# Mutating an antibody Fv against an MbtH-like protein

The target is a bacterial MbtH-like domain-containing protein.

Target sequence: MASEDLQQDEVLFQVVVNHEEQYSIWPQHKLVPHGWSGVGTSGDKATCLEWIRKVWVDMRPLSVR

Starting Fv, with heavy chain (HC) and light chain (LC) each numbered sequentially: VH: QVQLVQSGAEVKKPGSSVKVSCKASGGTFSDLTISWVRQAPGQGLEWMGWILIALERLNYAQKFQGRVIITADESSNTAYMELNSLKSEDTAVYYCAKIAPRTYGGVYIFAPSYIDIWGQGTMVTVSS VL: DIVLTQTPLSLPVSLGDQASISCRSSQSLLHSDGETYLHWYLQKPGQSPKLLIYKVSNRASGVPDRFSGSGSGTDFTLKISRVEAEDLGVYFCSQFSHDLTGTFGAGTKLELK

Modelled complex:
């Protein structure tokens, strides 16, 4: 019988965004903190970073663009 | 804890180029943001640019745009700053430095906040 | 570019004095996240700069509580309640703010009278 420890071998992230259109990664299994929302993209760290590289081209906060 | 060790002092002629290395240890290199700052003898600190390694993003100070090239090599955990078309006023100590990420709502974001760790500096002398 | 103006440029003191250094920004450094990205560094003679205060008032690890930072918007102050010999050197304010570029003030040299 697989134990719940087997799920700990895989670390997955989700891409999150704040109101200034700034991005980060967050563990997929944890509640997204206040002020942040998931964008619907998840995967290993490299996958999430690649998504951010493509989407987040102007890193200035939205309010000063 | 991250440590930054820079290449040795250089003497250069006007019109040439210099490439200073900055080897990082004690952390995950791809998570770092590395900034370059210089200080002419007896003068203040002057920001040159930074590289956010995870996102492969660069930002150069306007003064150095077109003359500075900042790169990172993940295979050697080393960042580089190359300054071209050297002039005597480029004589300075060149520092690499680690920039801490910003935090918002308990989440680290990929944006510069403050410099928390400095390399030892590399003296570059430009003379005839 | 955001300009940081430090005053004074030279601050002669006796050991045990209070010291106060001003940094003024050409634009507000308050970010929409409610943080202000104004920092202070100390460069002792012959050494690399070292972080002293970050985000206005937070002391870096190992910095004694005789150092305090304050201010908001465009006006910021670093205070030393009792200057010790190890505090001598050049103090720089610095920012990375709205456009993600960095700047430094010109520096304030804290030196013995």
């Amino acid at each position: 019988m697989a134990s719940e420890d087997l799920q700990q071998d895989e670390v997955l992230f989700q891409v999150v965004v704040n109101h200034e259109e700034q991005y980060s990664i967050w563990p997929q299994h944890k509640l997204v903190p206040h002020g942040w929302s998931g964008v619907g993209t998840s995967g290993d760290k490299a996958t999430c970073l690649e998504w951010i590289r493509k989407v987040w081209v102007d890193m200035r906060p939205l309010s000063v663009r | 804890q991250v440590q930054l060790v820079q290449s040795g002092a250089e003497v250069k002629k006007p019109g040439s180029s210099v490439k200073v290395s900055c080897k990082a240890s004690g952390g995950t290199f791809s998570d770092l943001t590395i900034s370059w700052v210089r200080q002419a003898p007896g003068q203040g600190l002057e920001w040159m640019g930074w590289i956010l390694i995870a996102l492969e993003r660069l930002n150069y100070a306007q003064k150095f745009q077109g003359r500075v090239i900042i790169t990172a090599d993940e295979s050697s955990n080393t960042a580089y700053m190359e300054l071209n078309s050297l002039k005597s006023e480029d004589t300075a100590v060149y520092y690499c430095a680690k920039i801490a990420p910003r935090t918002y709502g308990g989440v680290y974001i990929f944006a510069p906040s403050y410099i928390d760790i400095w390399g030892q500096g590399t003296m570059v002398t430009v003379s005839s | 570019d955001i300009v940081l103006t430090q005053t004074p440029l030279s601050l002669p003191v006796s050991l045990g004095d209070q010291a106060s250094i001003s940094c003024r920004s050409s634009q507000s450094l308050l970010h929409s996240d409610g943080e202000t990205y104004l920092h202070w560094y100390l460069q002792k003679p012959g050494q690399s700069p070292k972080l002293l205060i970050y985000k206005v008032s937070n002391r870096a690890s190992g910095v004694p509580d005789r150092f305090s930072g304050s201010g908001s918007g465009t006006d910021f102050t670093l205070k030393i309640s009792r200057v010790e010999a190890e505090d001598l050197g050049v103090y720089f304010c610095s920012q990375f703010s709205h456009d993600l570029t960095g700047t430094f003030g010109a520096g304030t040299k804290l030196e013995l009278k």

All structures and binding changes here are computed predictions, not laboratory measurements.

## HC Tyr104Ser/LC Leu100Val

HC Tyr104, in CDR-H3, rests against target Asn18, Gly35 and Trp36 and makes a backbone hydrogen bond to Trp36. LC Leu100, in CDR-L3, touches target Met59. Is shrinking them to serine and valine worth pursuing?

No, the variant is predicted to bind worse. HC Ser104 keeps only the backbone bond, LC Val100 meets target Arg60 instead of Met59, and HC Ile109 loses target Gln22. Reduced packing is a likely cause, though either mutation could be responsible.

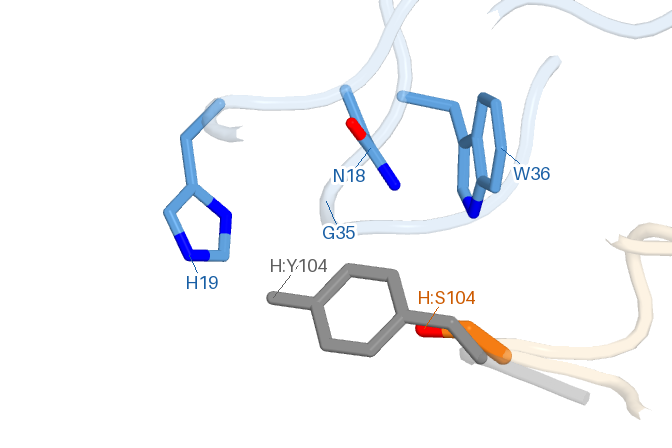
HC Tyr104Ser beside target Asn18, His19, Gly35 and Trp36, with the old side chain gray, the new one orange and target residues blue. Throughout, dashed lines are the polar contacts of just the one model drawn; the text counts only contacts that most of the models share.

## HC Tyr104Glu

This trial changes only the tyrosine lying against target Asn18, Gly35 and Trp36. What is the net effect of putting glutamate there?

Essentially none is predicted, so the starting design remains the current lead. HC Glu104 hydrogen-bonds to target Asn18 and keeps both the packing and the backbone bond with Trp36. The aromatic ring appears dispensable when those contacts survive.

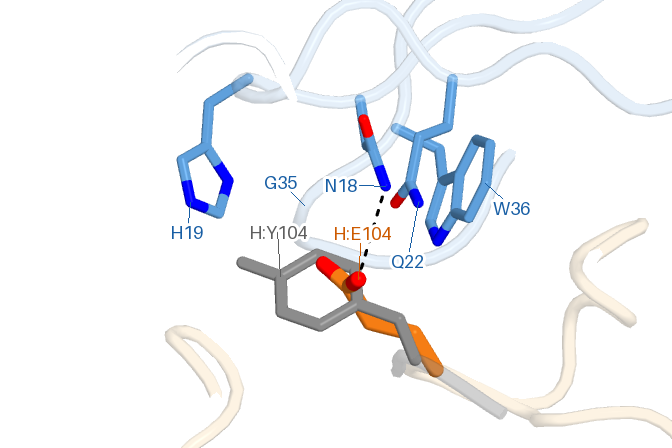
HC Tyr104Glu with target Asn18, His19, Gln22, Gly35 and Trp36.

## HC Arg57Asp/LC Leu100Ile

HC Arg57, in CDR-H2, hydrogen-bonds to the backbone of target Arg53 and Trp56. Like LC Leu100, it also leans on target Met59. If the budget covers only improvements, does replacing them with aspartate and isoleucine qualify?

It doesn't; predicted binding falls sharply. No reliable bound arrangement emerges, so the new contacts are unknown. Aspartate's short, acidic side chain cannot donate hydrogen bonds to backbone carbonyls as arginine can, which makes it a suspect, but the isoleucine may contribute.

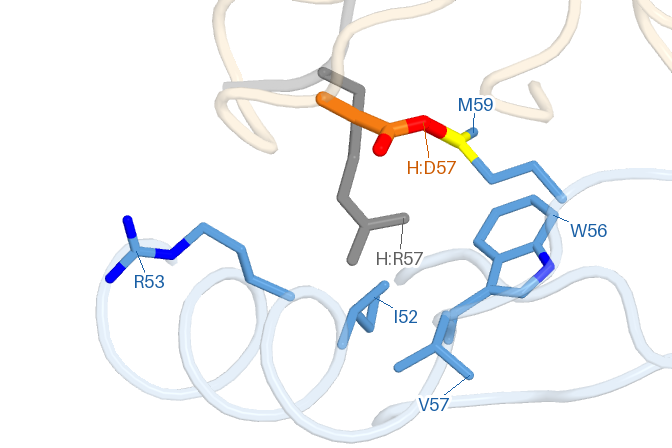
HC Arg57Asp near target Ile52, Arg53, Trp56, Val57 and Met59.

## HC Leu55Glu

HC Leu55, also in CDR-H2, nestles among target Ile52, Arg53 and Trp56. Does a glutamate here undermine what the current lead does well?

Yes, modelled binding is far weaker. HC Glu55 still touches target Ile52 and hydrogen-bonds to the Arg53 backbone, but gives up packing against Arg53 and Trp56. HC Arg57 also loses its bond to target Arg53, and HC Phe110 leaves target Ser24. The new hydrogen bond probably cannot repay the cost of putting a charge against this largely nonpolar patch.

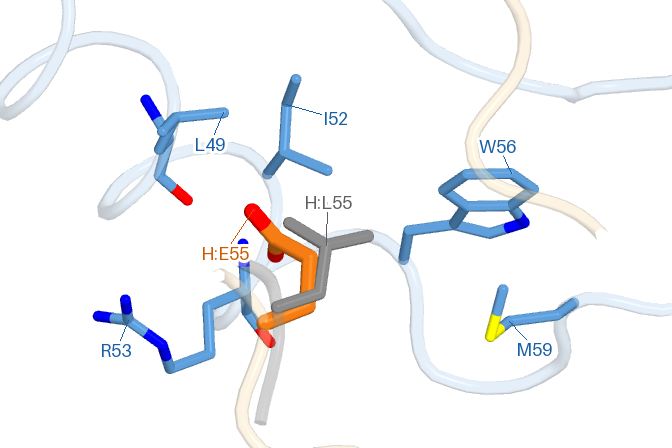
HC Leu55Glu among target Leu49, Ile52, Arg53, Trp56 and Met59.

## HC Arg57Gly

Glycine removes the side chain that reaches target Met59 and the backbone of Arg53 and Trp56. For someone deciding whether to order it, does this variant bind better or worse than the current lead?

Worse; computed binding drops. HC Gly57 makes no lasting contact with the target. This single mutation suggests that arginine's contacts matter, although glycine's extra flexibility could also play a part.

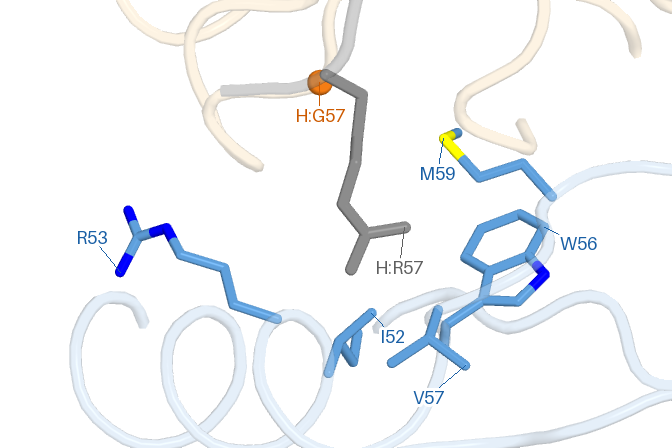
HC Arg57Gly with target Ile52, Arg53, Trp56, Val57 and Met59.

## HC Val107Arg/LC His98Phe

HC Val107 sits among the rings of target Trp26, Pro33 and Trp36, while LC His98 touches target Val64. Are arginine and phenylalanine worth pursuing in their places?

No, the pair is expected to bind far worse. Of those rings, HC Arg107 retains only Trp26, and LC Phe98 trades target Val64 for Pro61. A long, charged side chain seems ill suited to a hydrophobic cluster, though its effect cannot be separated from the LC mutation.

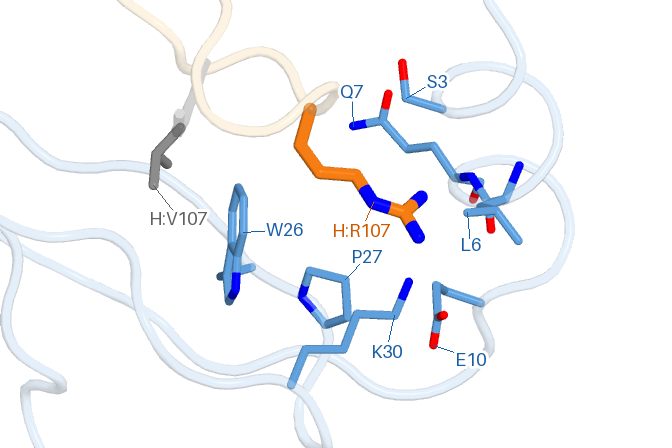
HC Val107Arg, with the old binder laid onto the new pose, near target residues including Glu10, Trp26, Pro27 and Lys30.

## HC Tyr104Phe/HC Val107Leu

Both residues touch target Trp36, with HC Tyr104 also reaching target Asn18 and Gly35, and HC Val107 reaching target Trp26 and Pro33. What is the net effect of removing a hydroxyl from one and adding a carbon to the other?

A net loss in predicted binding. HC Leu107 keeps valine's partners and adds target Ser24. HC Phe104 touches only target Trp36 and lacks the backbone bond. Losing that bond may explain the drop, and either mutation might have nudged the loop enough to break it.

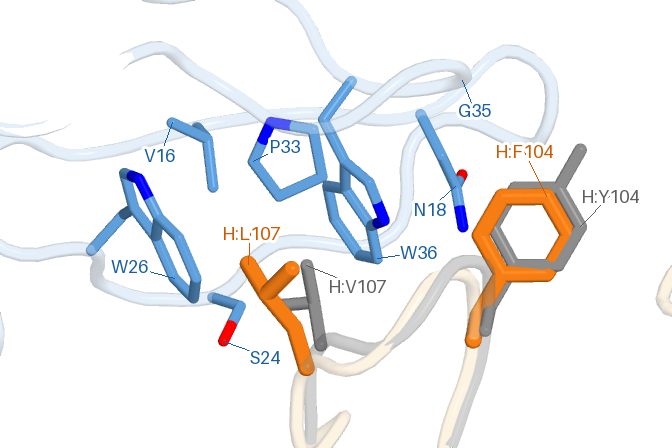
HC Tyr104Phe/HC Val107Leu with target residues including Asn18, Ser24, Trp26, Pro33 and Trp36.

## HC Phe110Arg/LC Asp99Tyr

HC Phe110 lies against target Ser24 and Leu49, while LC Asp99 only grazes target Arg60. Does changing them to arginine and tyrosine earn a place in a budget reserved for gains?

It doesn't; modelled binding is about flat. HC Arg110 still contacts target Leu49 but brings its positive charge close to target Lys45, and HC Ala54 loses its backbone bond to target Arg53. LC Tyr99 brushes target Arg60 and Val64. The contacts don't explain why these apparent drawbacks cost so little.

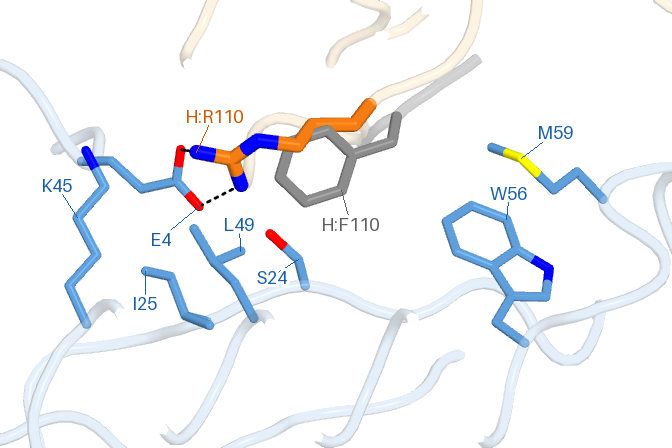
HC Phe110Arg near target residues including Ser24, Lys45 and Leu49.

## HC Tyr108Val/HC Ala111Val

HC Tyr108 makes a backbone hydrogen bond to Ser24, in a target strand, while HC Ala111 has no consistent partner. Does valine at both positions undermine the current lead?

No, it builds on it: predicted binding improves, and this becomes the current lead. HC Val108 preserves the backbone bond and HC Val111 reaches target Trp56, although HC Phe110 loses its packing against target Ser24 and Leu49. The added hydrophobic contact is a plausible source of the gain, but neither valine is tested alone.

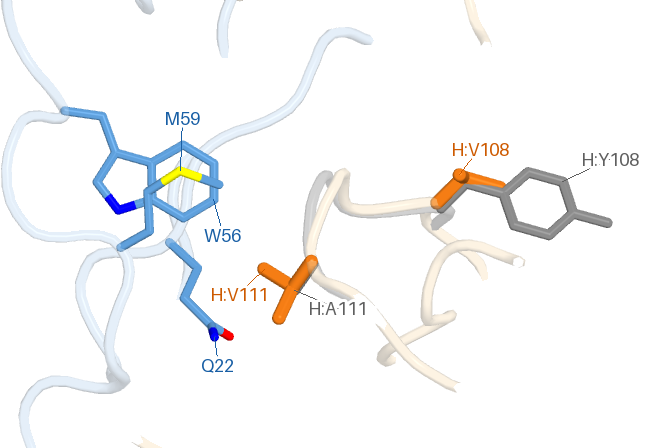
HC Tyr108Val/HC Ala111Val with target Gln22, Trp56 and Met59.

## HC Gly106Leu/HC Val107Tyr

HC Gly106 skims target Trp26, and HC Val107 fits among target Trp26, Pro33 and Trp36. Would ordering the bulkier leucine and tyrosine buy better or worse binding?

Far worse, according to the prediction. The binder shifts, leaving HC Leu106 without a stable contact and HC Tyr107 against target Trp26 and Pro27. HC Phe110 picks up target Ser24, Ile25 and Leu49, but HC Tyr104 loses its backbone bond to target Trp36. Extra bulk, the loss of a flexible glycine, or both probably unseat the loop.

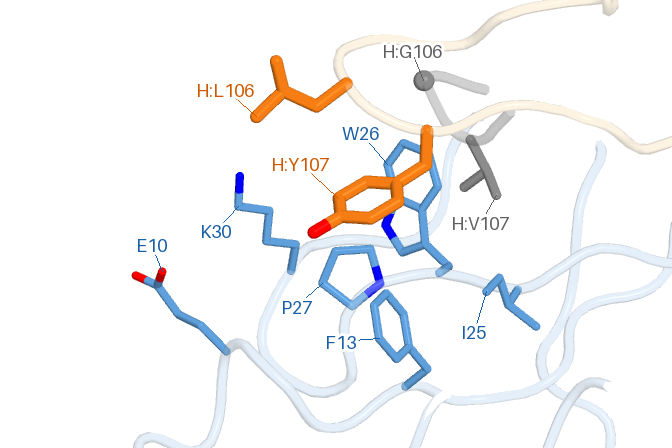
HC Gly106Leu/HC Val107Tyr, with the old binder laid onto the new pose, near target residues including Ile25, Trp26 and Pro27.

## HC Gly105Leu

HC Gly105 makes only glancing contact with target Pro33, His34 and Trp36. Is a leucine here worth pursuing?

Not for binding, which is predicted to stay about the same, so the current lead keeps glycine. HC Leu105 settles against target Gly35. There is apparently room for a side chain, but this loop contact may bury too little surface to matter.

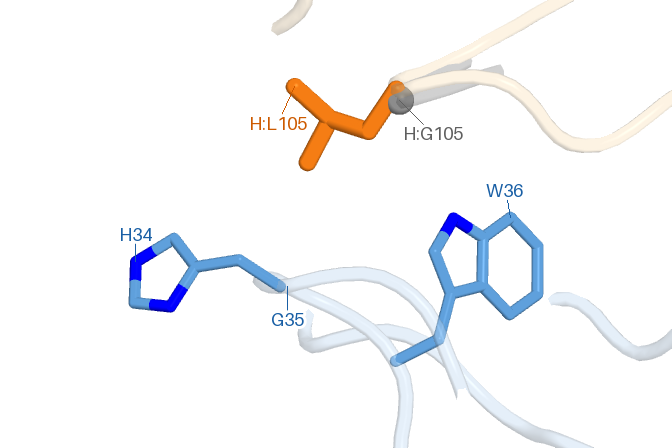
HC Gly105Leu beside target His34, Gly35 and Trp36.

## HC Leu52Ile

HC Leu52, in CDR-H2, only just reaches target Met59. What is the net effect of swapping it for its isomer, isoleucine?

A net gain in computed binding, and the mutation joins the current lead. HC Ile52 now packs against target Met59. Branching closer to the backbone probably places the same nonpolar bulk where it better fits the methionine.

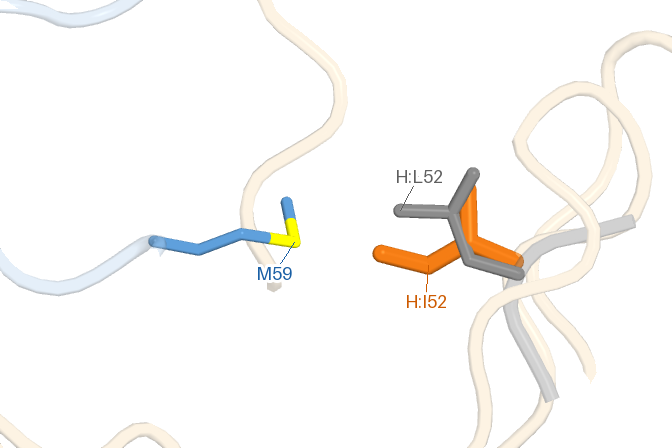
HC Leu52Ile next to target Met59.

## HC Leu55Glu/HC Arg57Tyr

HC Leu55 contacts target Ile52, Arg53 and Trp56, while HC Arg57 bonds to the backbone of the latter two and touches target Met59. Do glutamate and tyrosine undermine the current lead's strengths?

Yes, the predicted loss is large. HC Glu55 again touches target Ile52 and bonds to the Arg53 backbone. HC Tyr57 keeps target Met59 but none of arginine's hydrogen bonds. Given its earlier result alone, glutamate could account for the drop, and tyrosine does not rescue it.

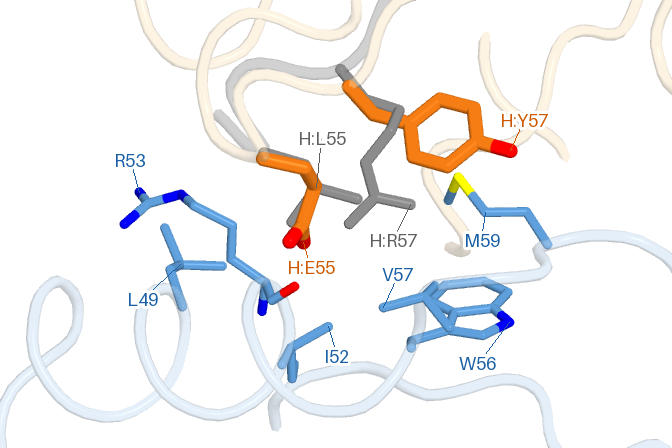
HC Leu55Glu/HC Arg57Tyr with target residues including Ile52, Arg53, Trp56 and Met59.

## HC Gly105Leu/LC Leu100Gly

HC Gly105 now lightly brushes target Pro33 and Trp36, and LC Leu100 rests on target Met59. Does adding one leucine and removing the other qualify when only improvements are funded?

It qualifies; predicted binding rises, and both mutations enter the current lead. HC Leu105 meets target Gly35, while LC Gly100 has no persistent contact. HC Ala54 gains target Leu49, and LC Ser32 gains target Pro61 while losing its hydrogen bond to target Glu20.

HC Gly105Leu alone was neutral in an earlier lead, so removing the LC side chain may let the interface settle differently. The gain could also depend on the combination.

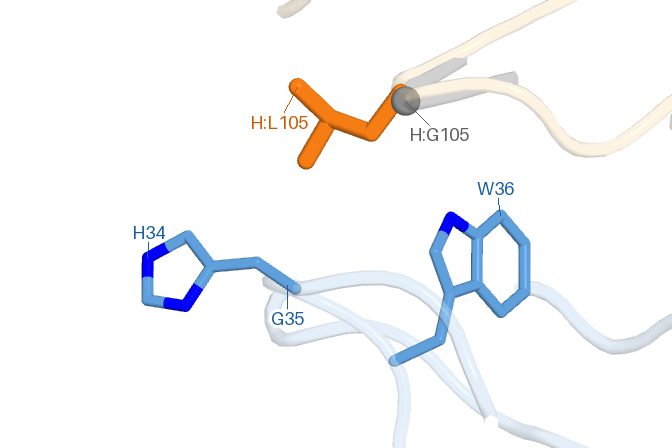
HC Gly105Leu with target His34, Gly35 and Trp36.

## HC Phe110Lys

In the current lead, HC Phe110 only grazes target Leu49 and Met59. Should anyone ordering the lysine variant expect better or worse binding?

Much worse; modelled binding drops steeply. HC Lys110 grazes the same residues, but HC Ala54 loses target Leu49 and LC Ser32 loses target Pro61. Phenylalanine may support the interface indirectly. Charge alone is an uncertain explanation, since arginine was tolerated here alongside LC Asp99Tyr in the starting design.

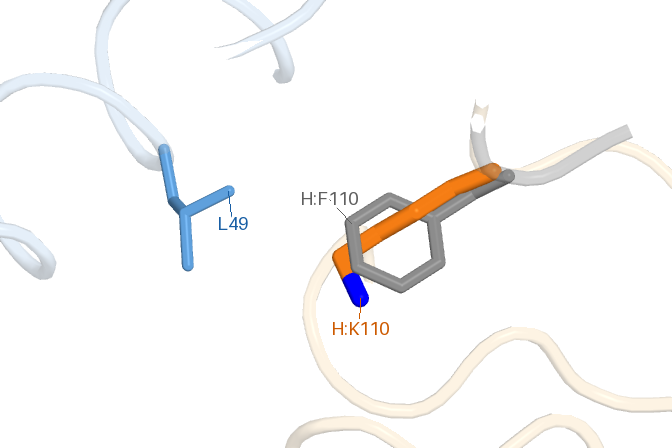
HC Phe110Lys near target Leu49.

## HC Tyr104Thr

HC Tyr104 now lies against target Asn18, His19 and Trp36, with its backbone bond to Trp36 intact. Is threonine worth pursuing?

Not for binding, which is predicted to be roughly unchanged, so tyrosine stays. HC Thr104 loses target Asn18 and His19 but keeps both interactions with Trp36. Glutamate did likewise, whereas the serine and phenylalanine variants each lost one, suggesting that Trp36 is this position's main partner.

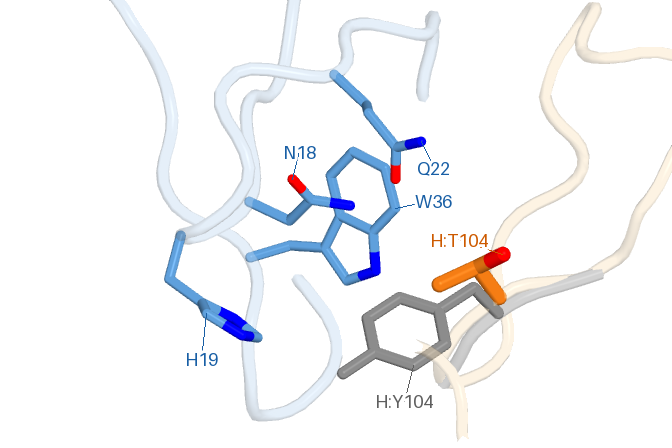
HC Tyr104Thr with target Asn18, His19, Gln22 and Trp36.

## The resulting design

The best design carries HC Leu52Ile/HC Gly105Leu/HC Tyr108Val/HC Ala111Val/LC Leu100Gly. It is predicted to bind far better than the starting Fv, with a confidently modelled interface.

Final sequence: VH: QVQLVQSGAEVKKPGSSVKVSCKASGGTFSDLTISWVRQAPGQGLEWMGWIIIALERLNYAQKFQGRVIITADESSNTAYMELNSLKSEDTAVYYCAKIAPRTYLGVVIFVPSYIDIWGQGTMVTVSS VL: DIVLTQTPLSLPVSLGDQASISCRSSQSLLHSDGETYLHWYLQKPGQSPKLLIYKVSNRASGVPDRFSGSGSGTDFTLKISRVEAEDLGVYFCSQFSHDGTGTFGAGTKLELK

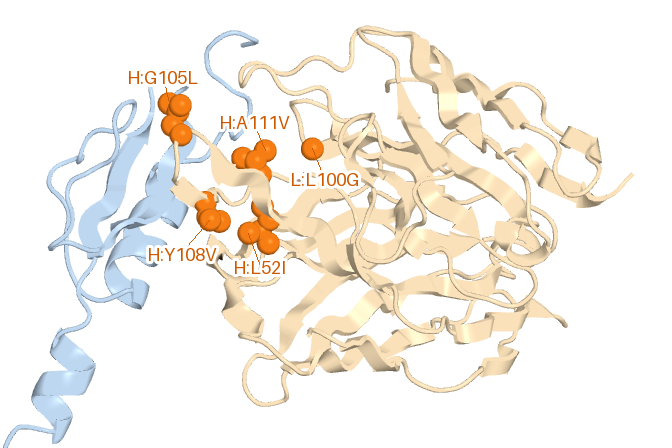
The final complex, with the target pale blue, the binder pale orange and side chains that differ from the start as orange spheres.

## What this target wants from a binder

The predictions favor well-fitted nonpolar side chains on two target patches, supported by backbone hydrogen bonds. Around target Ile52, Trp56 and Met59, they favor isoleucine at HC 52, leucine at HC 55 and arginine at HC 57, which reaches the target backbone. Valine at HC 111, introduced together with HC Val108, also meets this patch. Salt bridges from HC Asp31 to target Lys45 and HC Glu56 to target Arg53 persist, though no trial tests them.

Around target Trp26, Pro33 and Trp36, the predictions favor a compact valine at HC 107; every larger replacement fares worse, albeit always with another mutation. HC 104 and HC 108 accept different side chains in variants that preserve their backbone bonds to target Trp36 and Ser24, along with HC 104's packing on that tryptophan. Leucine at HC 105 and glycine at LC 100 are favored as a pair.

The predictions argue against glutamate at HC 55, removing arginine at HC 57, adding bulk across HC 106 and 107, and lysine at HC 110, where phenylalanine seems to matter more than its light contacts suggest.